The starting design is a 125-residue nanobody modelled against a bacterial MarR family transcriptional regulator. Residues are numbered sequentially along each chain, not by an antibody scheme.

Target: MSVRVRRVHEAPEPDDGVRVLVDRLWPRGLAKEAAQVDEWPKALTPSTELRRWYHADGGSYEEFRERYEAELAAPEAAELLDHVRELAAKGPVTLLTASKDTGHSHAAVLARLLAG

Starting binder: EVQLVESGGRLVRTGGSLRLSCAASGYTSSNAIFGWFRQAPGKEREVVAAIRLGLGTTWYADSVKGRFTISRDNAKNTVYLQMNSLKPEDTAVYYCARLILLLDLGSIEFEASYWGQGTQVTVSS

The two are predicted to dock like this:
Amino acid sequence: MSVRVRRVHEAPEPDDGVRVLVDRLWPRGLAKEAAQVDEWPKALTPSTELRRWYHADGGSYEEFRERYEAELAAPEAAELLDHVRELAAKGPVTLLTASKDTGHSHAAVLARLLAG
Amino acid sequence: EVQLVESGGRLVRTGGSLRLSCAASGYTSSNAIFGWFRQAPGKEREVVAAIRLGLGTTWYADSVKGRFTISRDNAKNTVYLQMNSLKPEDTAVYYCARLILLLDLGSIEFEASYWGQGTQVTVSS
């Protein structure tokens, strides 16, 4: 099982496997043809309120992770997470995000959950 | 980059059959999803059928289930749409496209990331 995170603006690579966009909105300045995105599970993205709280300088990544994991427990999100876990069992999966700091992003939370 | 070339569209009689082909050139991942959209005069494009190349998993619009079959030949990088029991309402330009699977509970949705040029299918009464 291999799950990694890459910035969506980096060039696609064959070793990416299934390319899964985990941002709510399509990345600015990126043509869909060039991005080679395979799946876009929008329900896996953090709520607007959680994103605002985290980026308002009032939140730690650890608290963000805990709140986001609680959001991911909702039935809709849990089904999508199980779907991605099944993909990862069959081959490489790359989670894609426009976030510049991928290590402190929601994509990193997802990758951790998929590895565990 | 991917270039898509459709072929096989023509005039057929109601009840007839027709097979469309879509040849993809360039690099194509086994994880890619390809499919067919159609656009009737005055209407928006609608997805008809889709297939994931490596797994062979398929999806069909309700209006064509049981009549249309999508398939692929990965050695030739080609996707096919077999259309049986054709009706006048199947008249449209058919487009091959590379698809993004939009995962939303309650429906299977697709968004085209890249289109072919289209091939005309006309079904006469």

Nothing here has been made or tested; structures and outcomes alike are predictions.

The binder's CDR3 loop lies along a target strand, where its Leu101 and Leu103 form backbone hydrogen bonds with the stretch from target Asp38 to Trp40. Binder Ile100 rests against target Trp26 and Val37. Binder Arg98, Arg52 and Glu111 form salt bridges with target Asp38, Glu39 and Lys32, respectively. Each round makes substitutions in the parent sequence, the best binder so far.

## Round 1: Leu101→Gly

If Leu101→Gly is introduced, predicted binding weakens sharply. The leucine packs against target Glu39, whereas the variant cannot be placed reliably on the target. Glycine removes that side chain and may also loosen the paired backbone.

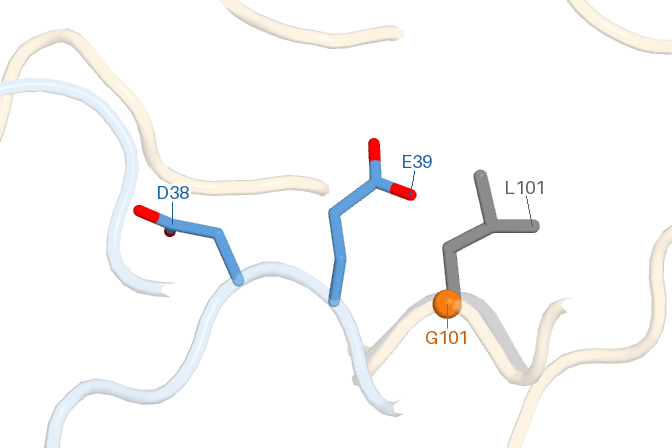
Leu101→Gly near target Asp38 and Glu39, with the old side chain gray, the new residue orange and target residues blue. The close-ups each come from a single predicted structure, whose polar contacts are dashed; a bond that most other predictions lack is treated as absent in the text.

## Round 2: Ala112→Phe + Ser113→Asp

With Ala112→Phe + Ser113→Asp in place, modelled binding falls steeply. Binder Ala112 only grazes target Lys32, while Ser113 rests against it. The variant has no dependable pose, so neither the added bulk nor the charge can be singled out.

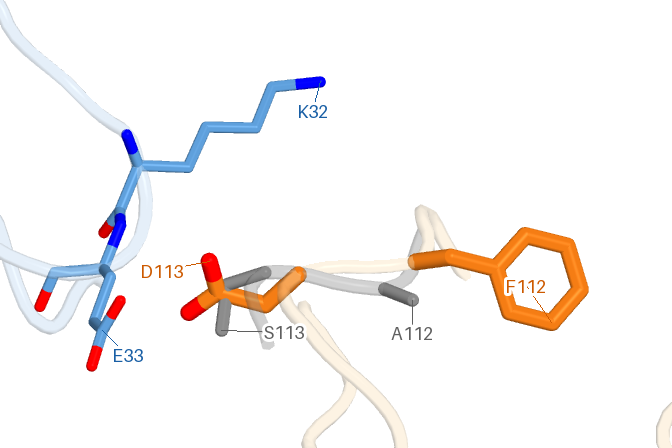
Ala112→Phe + Ser113→Asp beside target Lys32 and Glu33.

## Round 3: Tyr114→Asn

Tyr114→Asn is predicted to be strongly affinity-enhancing. Both residues pack against target Glu33, but asparagine also hydrogen-bonds to its backbone. Binder Val2, Gly26 and Thr28 gain contacts with target Gln36, suggesting that the smaller side chain lets the nanobody settle closer. This variant becomes the parent sequence.

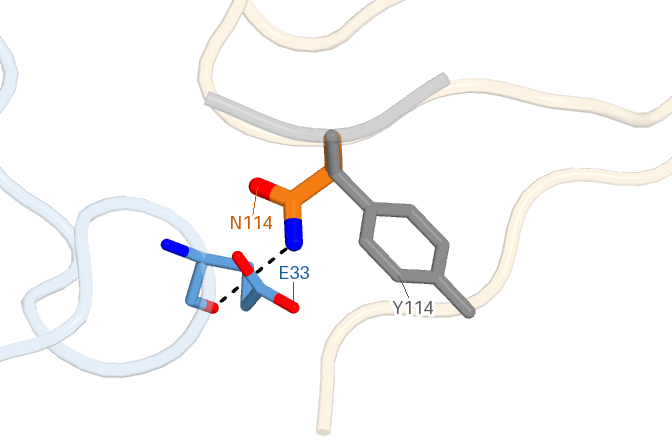
Tyr114→Asn beside target Glu33.

## Round 4: Asn31→Gly + Leu105→Phe

Applied to the parent sequence, Asn31→Gly + Leu105→Phe favors predicted binding. Binder position 31, in CDR1, gives up its packing against target Val18, while position 105 trades packing against target Glu76 for a backbone hydrogen bond to it. CDR1 also loses hydrogen bonds to target Gln36, as its Tyr27 reaches target Pro12 and Glu13. Either substitution could drive the gain, and both carry forward.

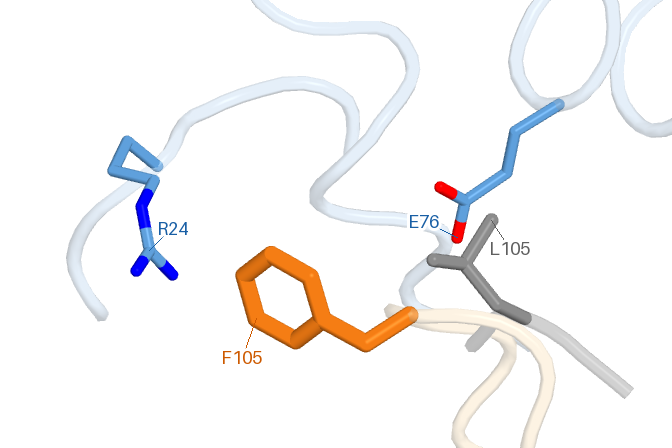
Leu105→Phe with target Arg24 and Glu76.

## Round 5: Ile33→Lys

If you make Ile33→Lys, computed binding goes down markedly. This CDR1 isoleucine scarcely meets target Asp38, whereas lysine forms a salt bridge with target Glu39. However, binder Arg52 loses its own bridge to Glu39, so the new charge may merely displace an existing partner.

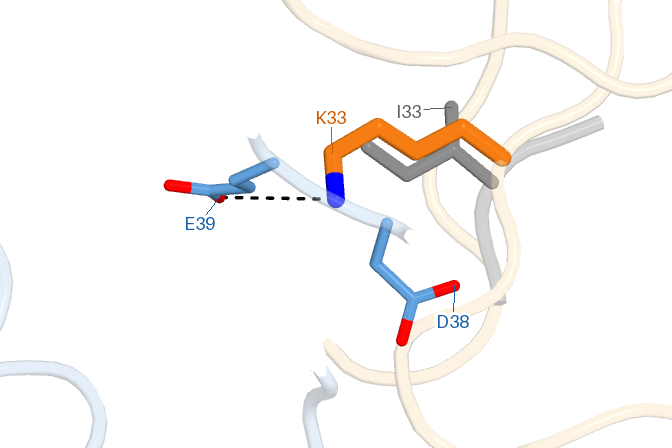
Ile33→Lys near target Asp38 and Glu39.

## Round 6: Gly31→Asn + Leu101→Gly

For the Gly31→Asn + Leu101→Gly variant, predicted affinity declines greatly. Binder Asn31 regains target Val18, while binder Tyr27 leaves target Pro12 and Glu13. Binder Gly101 keeps the backbone pairing but no longer packs against target Glu39. Round 1 suggests that losing the leucine matters, though the asparagine may contribute.

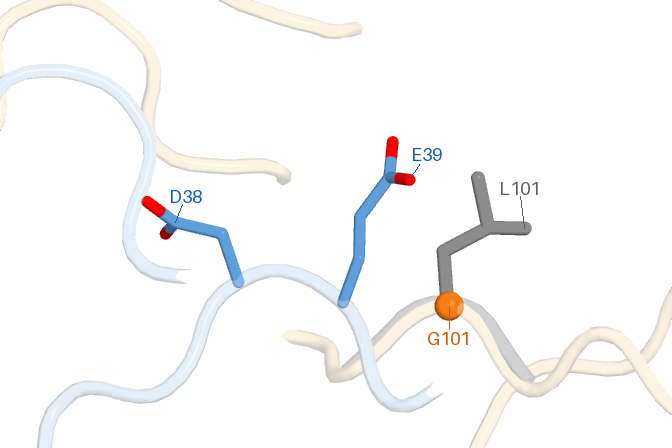
Leu101→Gly beside target Asp38 and Glu39.

## Round 7: Ser29→Thr + Leu103→Phe

If Ser29→Thr + Leu103→Phe is introduced, binding is expected to improve. In CDR1, threonine keeps serine's hydrogen bond to the backbone of target Gly17 and adds packing against target Pro14 and Gly17. Phenylalanine, like the leucine, lies against target Pro41, Leu80 and His83, and its backbone now bonds with target Trp40 and Lys42. Both larger residues may fill their sites better, but their effects are not separated. The pair joins the parent sequence.

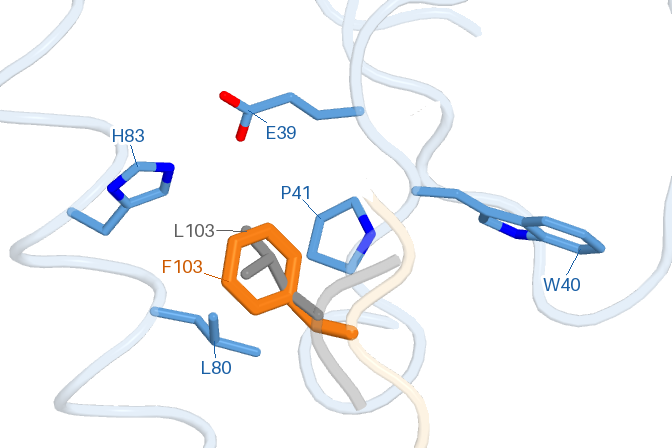
Leu103→Phe among target Glu39, Trp40, Pro41, Leu80 and His83.

## Round 8: Gly26→Ala + Ser113→Asp

With Gly26→Ala + Ser113→Asp in place, predicted binding falls sharply. Binder position 26 loses its backbone hydrogen bond to target Gln36, perhaps because alanine restricts CDR1's shape. Aspartate keeps serine's contact with target Lys32 without forming a salt bridge, and also meets the like-charged target Glu33. Either change could be costly.

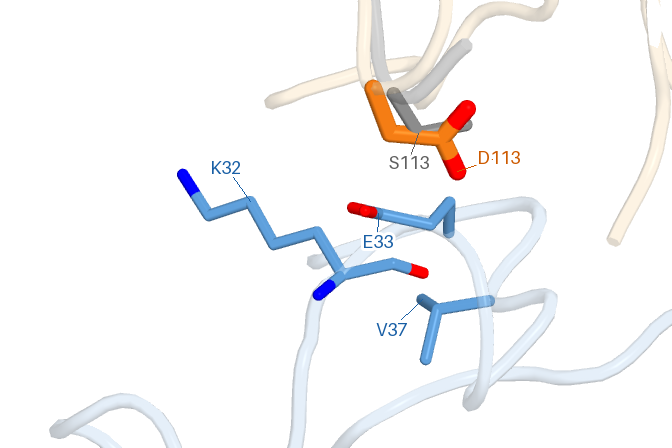
Ser113→Asp near target Lys32, Glu33 and Val37.

## Round 9: Arg98→Phe

Arg98→Phe is computed to be strongly affinity-reducing. The arginine forms a salt bridge with target Asp38 and hydrogen-bonds to the backbone of target Gln36 and Val37. Phenylalanine's ring can do neither and finds no lasting contact, which probably explains the loss.

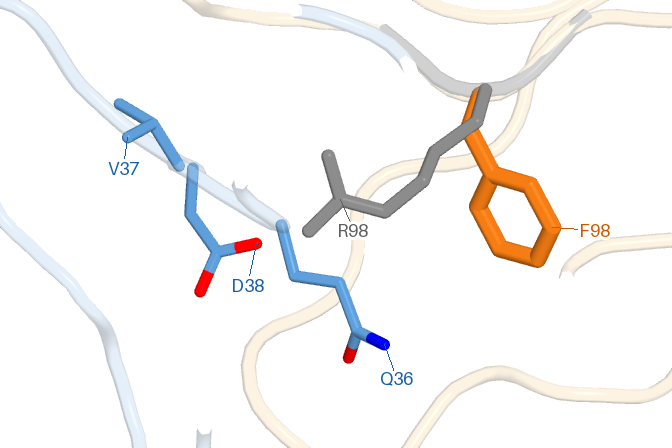
Arg98→Phe with target Gln36, Val37 and Asp38.

## Round 10: Phe105→Asn

Applied to the parent sequence, Phe105→Asn disfavors modelled binding. In the current parent, the ring lies against target Arg24, Lys42 and Ala43. Asparagine leaves this patch and makes only a backbone hydrogen bond to target Glu76. A broad ring plausibly suits the long hydrocarbon stems of arginine and lysine better than a small amide does.

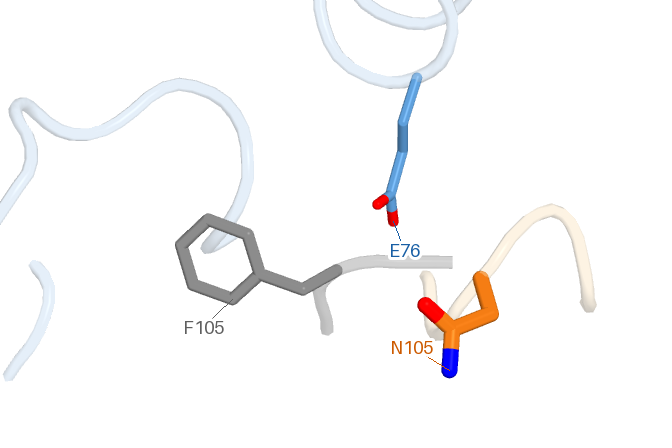
Phe105→Asn near target Glu76, with the old binder overlaid on the new pose.

## Round 11: Gly31→Asn + Phe105→Pro

If you make Gly31→Asn + Phe105→Pro, predicted binding goes down steeply. Binder Asn31 again meets target Val18, while binder Arg52 loses contact with it. Proline rests against target Glu76 instead of the patch the ring covers, and may distort CDR3. Each substitution's share of the loss is unknown.

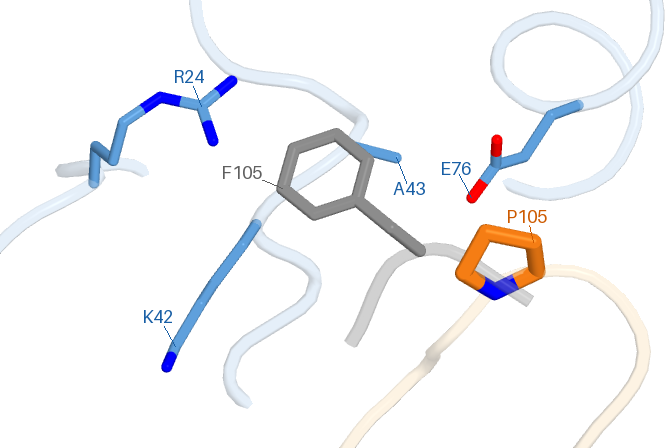
Phe105→Pro with target Arg24, Lys42, Ala43 and Glu76.

## Round 12: Ile100→Gln + Leu101→Thr

For the Ile100→Gln + Leu101→Thr variant, computed affinity declines sharply. Binder position 100 exchanges target Trp26, Val37 and Glu39 for Asp38. Position 101 keeps its backbone bonds but loses its packing against target Glu39. Backbone pairing alone seems insufficient when these side chains turn polar.

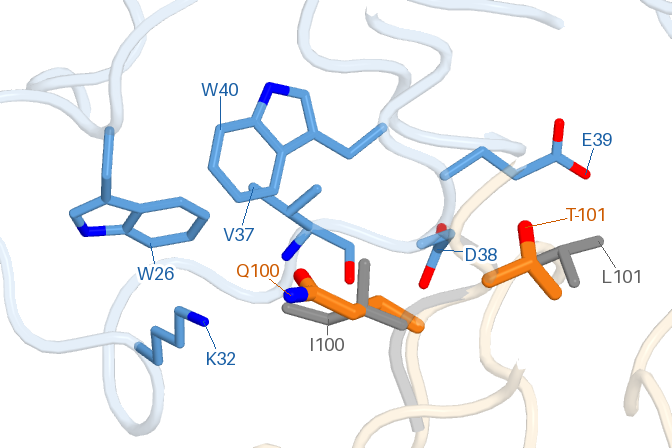
Ile100→Gln + Leu101→Thr among target Trp26, Lys32 and Val37 through Trp40.

## Round 13: Leu99→Val + Ser113→Trp

If Leu99→Val + Ser113→Trp is introduced, binding is predicted to weaken greatly. Local contacts do not explain this: binder position 99 still skims target Val37 and Asp38, and position 113 still meets target Lys32. Farther away, binder Val2 and Gly26 lose target Gln36, possibly reflecting a shifted fit.

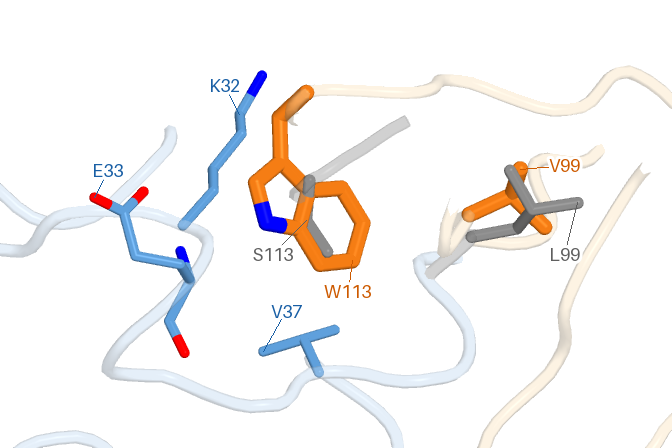
Leu99→Val + Ser113→Trp near target Lys32, Glu33 and Val37.

## Round 14: Arg98→Lys

With Arg98→Lys in place, modelled binding stays about level. Lysine loses target Gln36 but preserves the salt bridge to target Asp38 and the hydrogen bond to the backbone of target Val37. Alongside round 9, this suggests that a positive hydrogen-bond donor is what counts. The parent sequence keeps arginine.

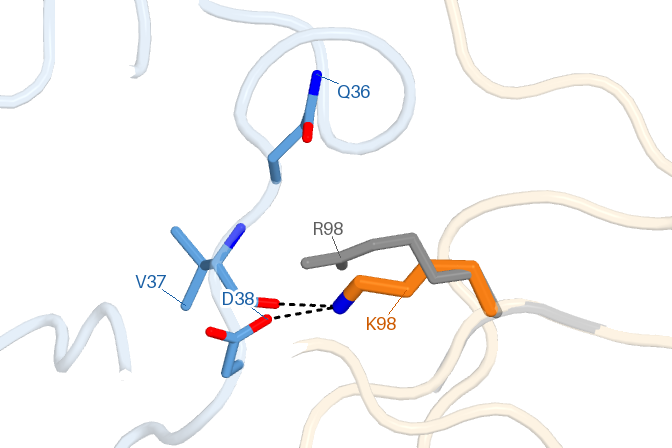
Arg98→Lys with target Gln36, Val37 and Asp38.

## Round 15: Ala32→Ser + Phe105→His

Ala32→Ser + Phe105→His is predicted to be affinity-reducing. Binder position 32 only brushes target Asp38 with either residue. Histidine, like asparagine in round 10, gives up target Arg24, Lys42 and Ala43 for a backbone bond to target Glu76. A polar ring may suit this patch poorly, although the serine's effect is not isolated.

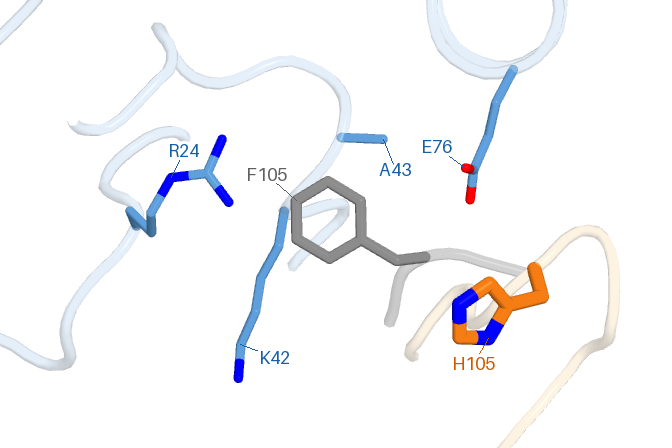
Phe105→His with target Arg24, Lys42, Ala43 and Glu76.

## What the predictions favor

The best design is that of round 7, carrying Ser29→Thr + Asn31→Gly + Leu103→Phe + Leu105→Phe + Tyr114→Asn. Its predicted binding is far better than the starting design's, and its interface is modelled with confidence.

Final binder: EVQLVESGGRLVRTGGSLRLSCAASGYTTSGAIFGWFRQAPGKEREVVAAIRLGLGTTWYADSVKGRFTISRDNAKNTVYLQMNSLKPEDTAVYYCARLILLFDFGSIEFEASNWGQGTQVTVSS

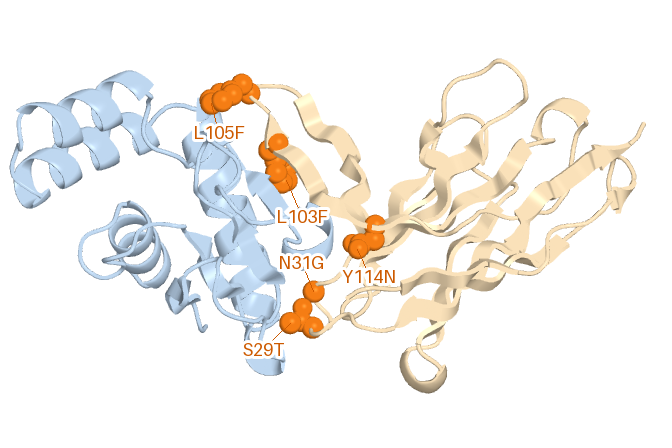
The final complex, with the target pale blue, the binder pale orange and side chains that differ from the start as orange spheres.

The predictions favor a CDR3 that pairs its backbone with target Asp38, Trp40 and Lys42 and surrounds those bonds with hydrophobic side chains. In the binder, that means aliphatic Ile100 and Leu101, with phenylalanine at 103 and 105. They also favor arginine or lysine at binder position 98, facing target Asp38, and asparagine at 114, reaching the backbone of target Glu33. Small residues at binder positions 26, 29, 31 and 113 accompany the best fit, although that evidence comes only from paired substitutions.

The same predictions argue against stripping the hydrophobic side chains from binder positions 100, 101 and 105, removing the charge at 98, or adding a lysine that may compete with binder Arg52 for target Glu39. More tentatively, they disfavor an acidic or bulky residue at binder position 113.